Q: How can a small protein cover a patch of oily side chains while accommodating the charged and polar groups around it? That is the problem at this site on Holliday junction resolvase.

The target sequence is: MFSNKKGYRVERKIRLMLSESGWHVIRSGGSLGEYDLIAFKRKKCVFFQVKSTSKKSLYYYGYSKPSFFGFPFLLVVDFGYGNIRILKPKKRVRSTEGEKFKEYLRKNT

The starting 68-residue minibinder is: MKFKVFKMSSEERRKILERLEKSGDSDITAGVRWVIDQILEEKNPKKKRQLMALLGAVLKIYRRKRRR

Computed backbone of the complex, before any changes:
């Protein structure tokens, strides 16, 4: 039902999607968990936290500020079945909220 | 905190990391932001990758100090 292995595979998927879209990605590599990835493309630097759920809503209690070190912080939520959303962090994220991650990647070429 | 980075030698990298290891939280935060700014300004892909590796190391120091 719940597994660190499933979370790792989702994070890897998001990292690969970013890389395939031309972002250079650094993993956090730690157990602290405030962010999972740092990504660079052109003049942009963005911190990402990656989450996944099989439910229609994610309840998020992690780092909630809009930035990290003065750079944007965004939540990426994989709801399954190709539905991946990106948005500013908030406590309840429904599967219909935010922007589709693939559109975010396309817009940030 | 500001470093003069005209050449990224392995000795320069080691000195940066040693200084940051001894620094307080505000200095480490400034160091992280500085390295990111260097990454964003760097046009040479090889140097950019070296700076990204440096950022990873600096962030390990940052995370280690926050865990105590």
């Amino acid at each position: 039902m719940f597994s660190n292995k499933k979370g790792y595979r989702v994070e890897r998927k998001i990292r690969l999607m970013l890389s395939e879209s031309g972002w250079h990605v650094i993993r956090s590599g730690g157990s602290l968990g405030e962010y999972d990835l740092i990504a660079f493309k052109r003049k942009k630097c963005v911190f990402f936290q990656v989450k996944s759920t099989s439910k229609k809503s994610l309840y998020y209690y992690g780092y909630s500020k809009p930035s990290f070190f003065g750079f944007p912080f965004l939540l990426v939520v994989d709801f399954g079945y190709g539905n991946i959303r990106i948005l500013k962090p908030k406590k309840r994220v429904r599967s219909t909220e935010g922007e589709k991650f693939k559109e975010y990647l396309r817009k940030n070429t | 905190m500001k470093f003069k980075v005209f050449k990224m030698s392995s000795e320069e990298r080691r000195k940066i990391l040693e200084r940051l290891e001894k620094s307080g939280d505000s200095d480490i935060t400034a160091g992280v932001r500085w390295v990111i700014d260097q990454i964003l300004e760097e046009k040479n892909p090889k140097k950019k990758r070296q700076l990204m590796a440096l950022l990873g190391a600096v962030l390990k120091i940052y995370r280690r100090k926050r865990r105590r």

A: The binder approaches it by laying its second and third helices against the target's strands and loops. All structures and binding outcomes here are computed predictions, not measurements.

Q: The first trial changes the binder by Thr29Trp + Ile39Met + Leu59Ile. Thr29 and Leu59 touch target Phe69, and Ile39 touches target Phe40. Will the binder engage more strongly?

A: No, far less strongly in the prediction, so the starting design remains the current lead. No reliable binding arrangement emerges. Tryptophan may be too bulky here, but the three effects cannot be separated.

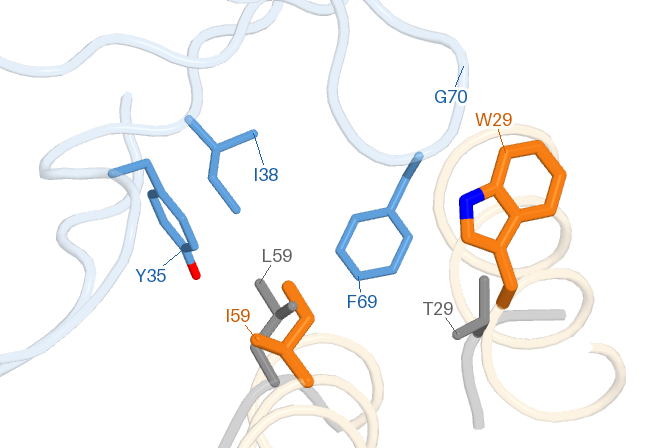
Leu59Ile and Thr29Trp near target Tyr35, Ile38 and Phe69, with old side chains gray, new ones orange and target residues blue. In every panel, a dashed line is a polar contact in that particular model; the description keeps to bonds found in a majority of the models.

Q: Binder Glu41 forms a salt bridge with target Lys43. Would Glu41Asp bind better or worse?

A: Neither; predicted binding is about the same, and the lead stays. The shorter aspartate keeps both the charge and the bridge.

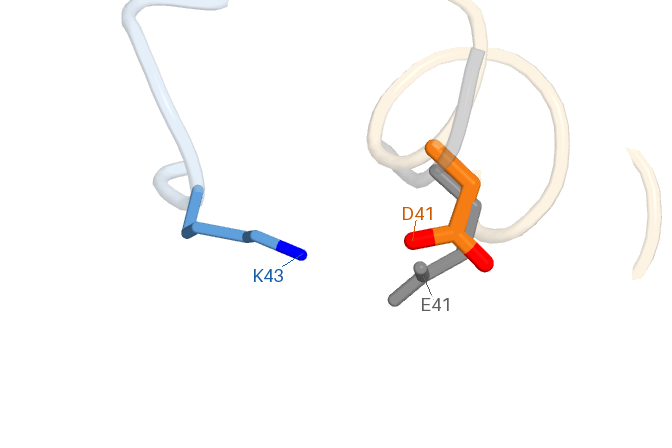
Glu41Asp beside target Lys43.

Q: Evaluate Leu40Glu + Tyr62His. Leu40 rests against target Phe40, Lys43, Lys44 and Cys45, and Tyr62 against target Phe69.

A: It is predicted to fall far short of the current lead. His62 retains its contact, but Glu40 only grazes the target. Putting a charge on an oily patch is a plausible cause, though neither change is isolated.

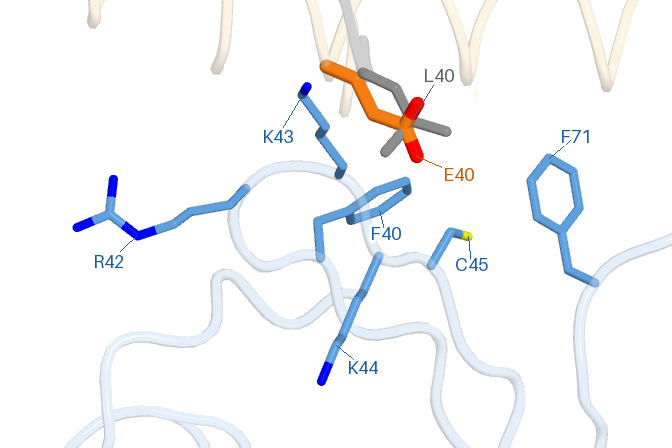
Leu40Glu near target Phe40, Lys43, Lys44 and Cys45.

Q: Binder Ile36 touches target Phe40, Cys45, Phe47 and Phe71, while binder Gly56 has no lasting contact. Does Ile36Val + Gly56Leu leave affinity unchanged?

A: No, predicted affinity increases, making this the current lead. Val36 gives up target Phe47, while Leu56 takes over from binder Leu55 against target Ile26. Leucine may fill a gap and steady the helix better than glycine, but the credit belongs to the pair.

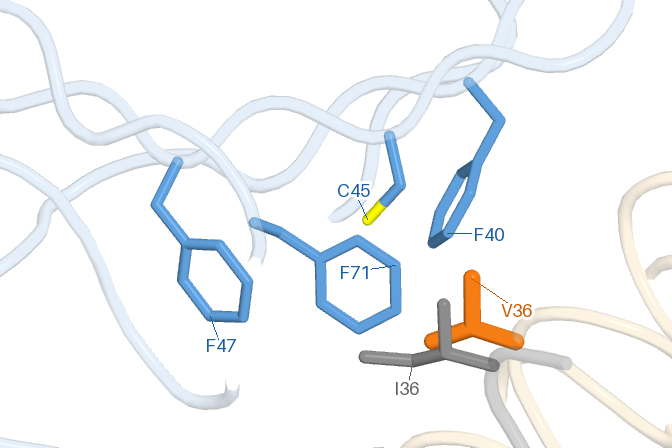
Ile36Val among target Phe40, Cys45, Phe47 and Phe71.

Q: Binder Arg33 now hydrogen-bonds to the backbone of target Phe69 and leans on target Phe71. What would you anticipate from Arg33Lys?

A: Essentially no change in predicted binding, so arginine stays. Lysine keeps the ring contact without the hydrogen bond, suggesting that the bond adds little.

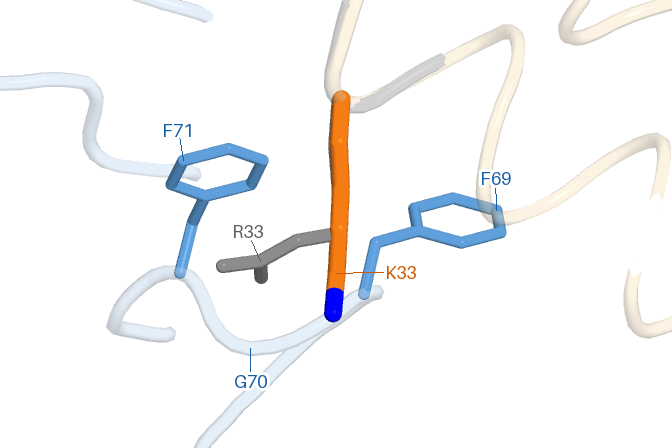
Arg33Lys beside target Phe69, Gly70 and Phe71.

Q: Will Arg33Ile + Arg63His strengthen binding? Besides replacing that same arginine, it removes Arg63, which touches target Leu32 and bonds to the backbone of target Ser31.

A: No, it should bind about as strongly, and the lead stands. Ile33 touches target Phe71, while His63 hydrogen-bonds to target Tyr35 and the backbone of target Leu32. The new bonds may simply offset those lost.

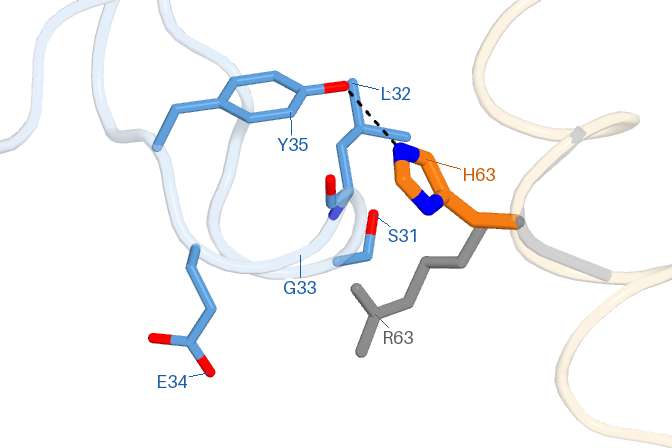
Arg63His near target Ser31, Leu32 and Tyr35.

Q: Would Arg33Met + Leu40Trp bind better or worse? Arg33 meets target Phe69 and Phe71, and Leu40 meets target Phe40, Lys43 and Lys44.

A: Far worse than the current lead, by prediction. The binder shifts, with Trp40 against target His24, Lys41 and Arg42, and Met33 against target Lys43, Lys44 and Phe71. The large ring may not fit leucine's space, although methionine could contribute.

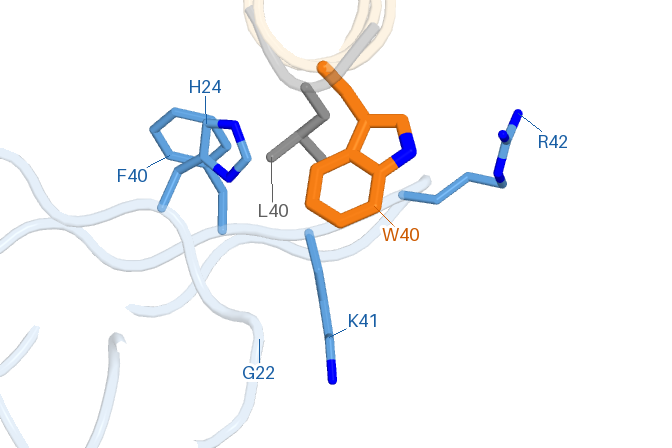
Leu40Trp near target His24, Lys41 and Arg42, with the old binder laid onto the new pose.

Q: Assess Arg67Phe. This arginine, near the binder's end, only brushes target Ser31.

A: It is expected to match the current lead and is not kept. Phe67 merely skims target Glu34, so the position seems too peripheral to matter much.

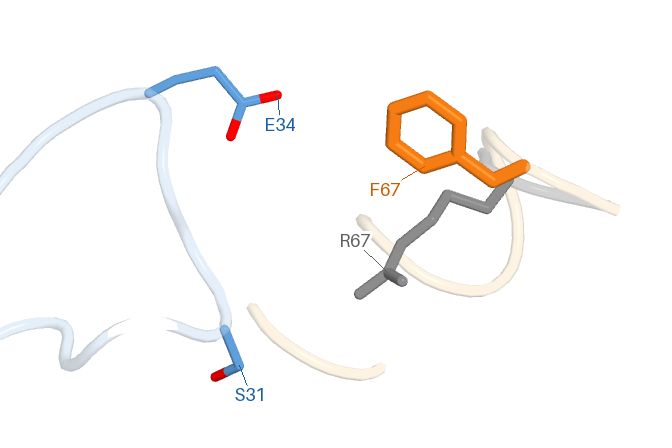
Arg67Phe near target Ser31 and Glu34.

Q: Binder Met52 lies against target His24, Ile26 and Phe40. Does Met52Asp leave affinity as it is?

A: No, computed affinity rises, and this becomes the current lead. Asp52 loses target Phe40 but still touches the other two and hydrogen-bonds to the histidine. A polar partner for that ring apparently outweighs the lost oily contact.

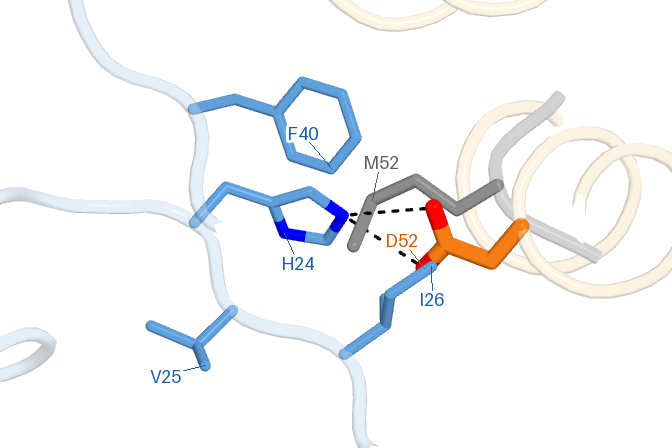
Met52Asp beside target His24, Ile26 and Phe40.

Q: What would you expect from Tyr62Glu, given that the tyrosine rests on target Phe69?

A: Essentially the same modelled binding, so the lead keeps tyrosine. Glutamate still touches that ring, suggesting that the contact needs no aromatic partner.

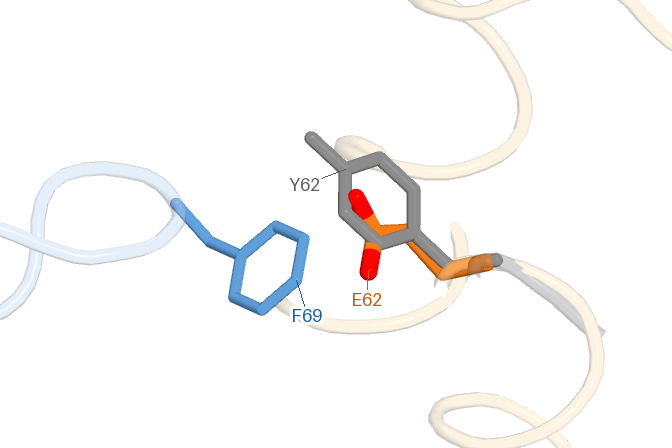
Tyr62Glu beside target Phe69.

Q: Binder Leu59 nestles among target Leu32, Tyr35 and Phe69. Will Leu59Tyr give a stronger grip?

A: No, a much weaker one is predicted, and leucine stays. Tyr59 hydrogen-bonds to target Glu34 and reaches target Phe68, but binder positions 59, 60 and 63 all lose target Leu32. The larger, more polar side chain probably disrupts packing that its new bonds cannot replace.

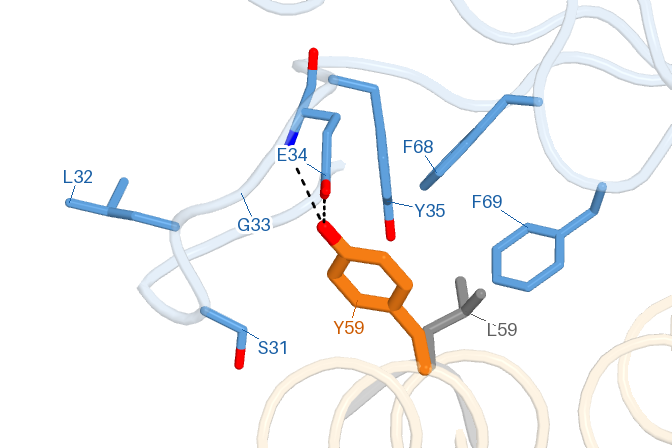
Leu59Tyr among target Leu32, Glu34, Tyr35, Phe68 and Phe69.

Q: Would Arg33Val + Ile39Val + Asp52Leu bind better or worse? Arg33 contacts target Phe69 and Phe71, Ile39 target Phe40, and Asp52 target His24 and Ile26.

A: Far worse than the current lead in the model. The binder sits differently, and none of the new residues holds a contact. Trimming two side chains while removing the histidine's partner may loosen both helices at once.

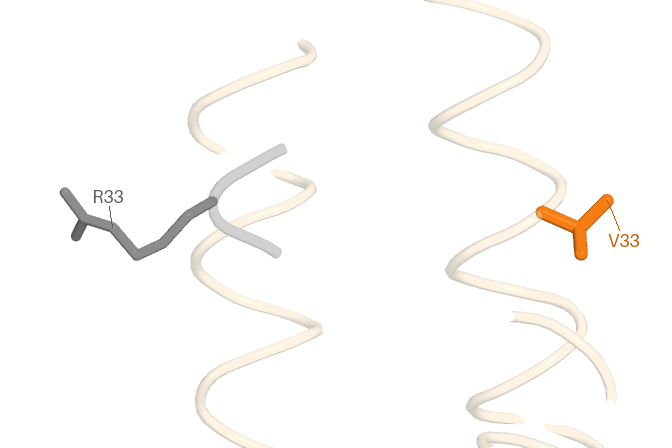
Arg33Val, with the old binder laid onto the new pose and no target residue close enough to draw.

Q: Evaluate Arg33Met + Val36Phe. Arg33 has those same partners, and Val36 sits against target Phe40, Cys45 and Phe71.

A: It is predicted to underperform the current lead by a wide margin. Phe36 adds target Ile38, but binder Thr29 and Val32 move their packing from target Phe69 to Phe71. The ring may act as a wedge, though methionine, also present in an earlier large decline, cannot be cleared.

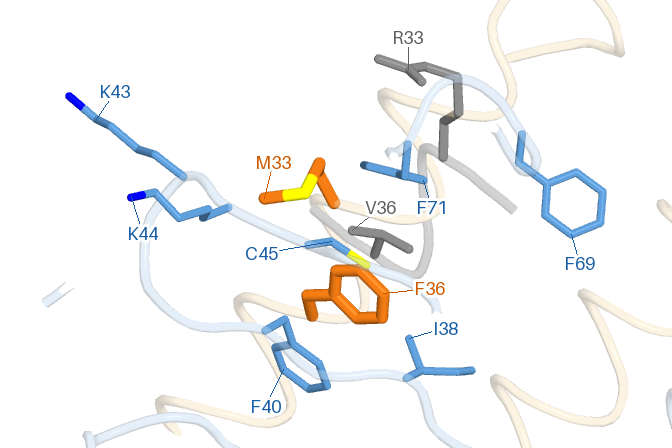
Val36Phe and Arg33Met near target Ile38, Phe40, Lys43 and Phe71.

Q: Does Glu41Leu + Asp52His leave affinity intact? Glu41 pairs with target Lys43, and Asp52 bonds to target His24.

A: No, predicted affinity drops, and the lead is unchanged. Leu41 makes no stable contact, and His52 retains only target Ile26. Losing the salt bridge, the hydrogen bond or both could explain it.

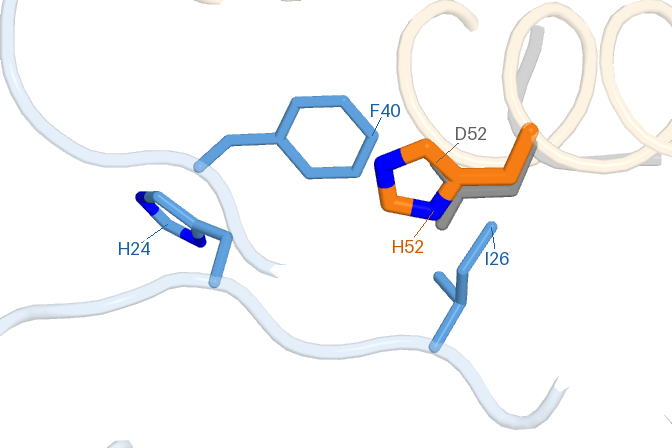
Asp52His near target His24, Ile26 and Phe40.

Q: What would you anticipate from Arg33His, replacing the arginine that meets target Phe69 and Phe71?

A: Essentially no predicted change, so arginine remains. Histidine preserves both the backbone hydrogen bond and the ring contact, so a long, charged side chain seems unnecessary.

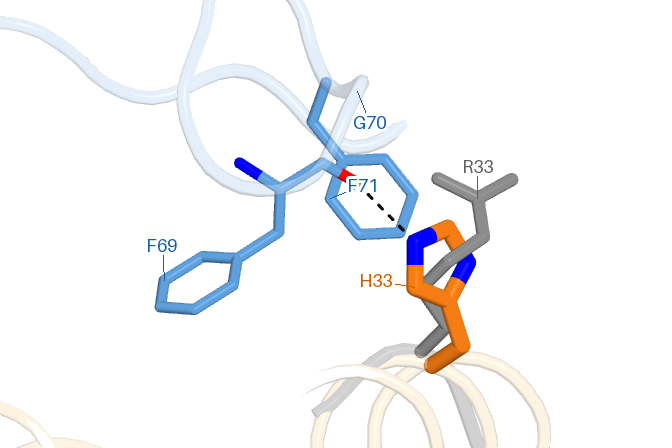
Arg33His beside target Phe69, Gly70 and Phe71.

Q: Binder Lys48 touches target His24. Will Lys48Gln let the binder engage more strongly?

A: No, about as strongly in the model, and lysine stays. Glutamine makes the same contact, which apparently needs no positive charge.

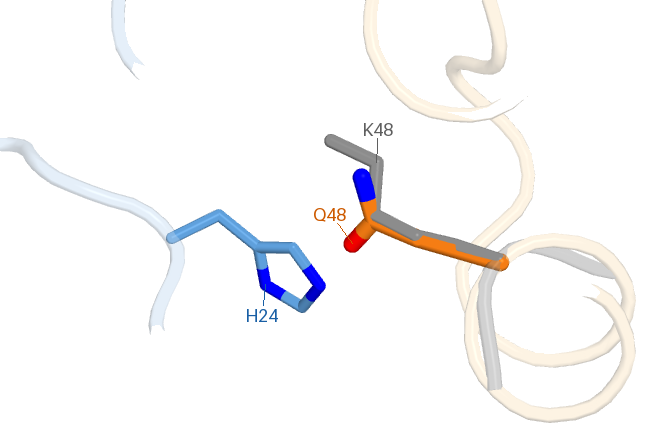
Lys48Gln beside target His24.

Q: Would Lys2Asn + Asp25Pro + Tyr62Glu bind better or worse? Lys2, in a loop, and Asp25, in the second helix, have no persistent target contact; Tyr62 touches target Phe69.

A: Better, by prediction, and all three are kept. Asn2 and Pro25 stay off the target, and Glu62 keeps its contact. Binder Leu56 gains target Ser28, and binder Arg63 trades its bond to target Ser31 for a salt bridge with target Glu34. Tyr62Glu alone makes little difference, so the distant changes probably contribute, though their contacts do not explain how.

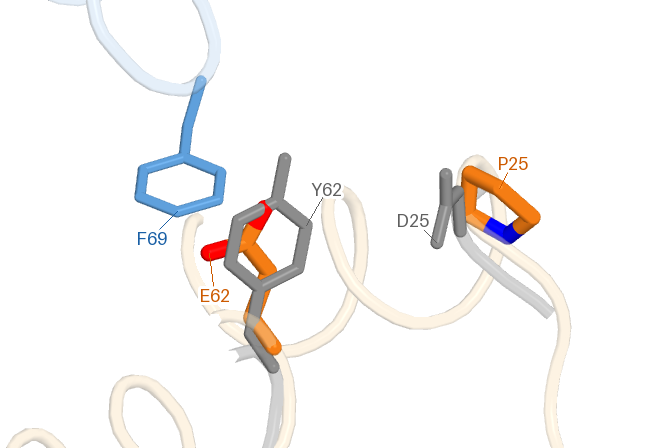
Tyr62Glu and Asp25Pro, shown with target Phe69.

Q: Which design is best overall?

A: The one carrying Lys2Asn + Asp25Pro + Ile36Val + Met52Asp + Gly56Leu + Tyr62Glu, predicted to bind far better than the start, with a confidently modelled interface.

Its sequence is: MNFKVFKMSSEERRKILERLEKSGPSDITAGVRWVVDQILEEKNPKKKRQLDALLLAVLKIERRKRRR

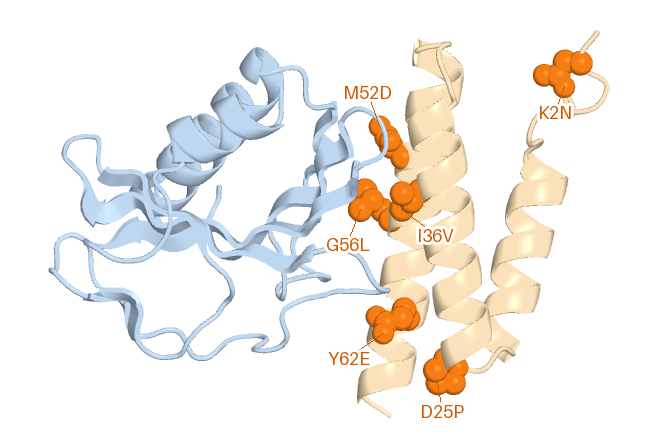
The final complex, with the target pale blue, the binder pale orange and side chains that differ from the start as orange spheres.

Q: What does this target want from a binder?

A: The predictions favor a core of modestly sized aliphatic side chains. Binder Val36, Ile39 and Leu40 cover target Phe40, binder Leu56 covers target Ile26, and binder Leu59 spans target Leu32, Tyr35, Phe47 and Phe69. Binder Thr29 and Val32 also rest on that last ring.

Around the core, they favor matched polar partners: aspartate at binder position 52 for target His24, and arginines at 63 and 66 for target Glu34, although 63 also accepts histidine in one pairing and 66 is untested. Binder positions 33, 48, 62 and 67 allow some variety.

They disfavor tyrosine at binder position 59, along with combinations that put large rings at 36 or 40, place a charge at 40, or remove Asp52. Extra contacts appear to be a poor trade when they displace the surrounding packing.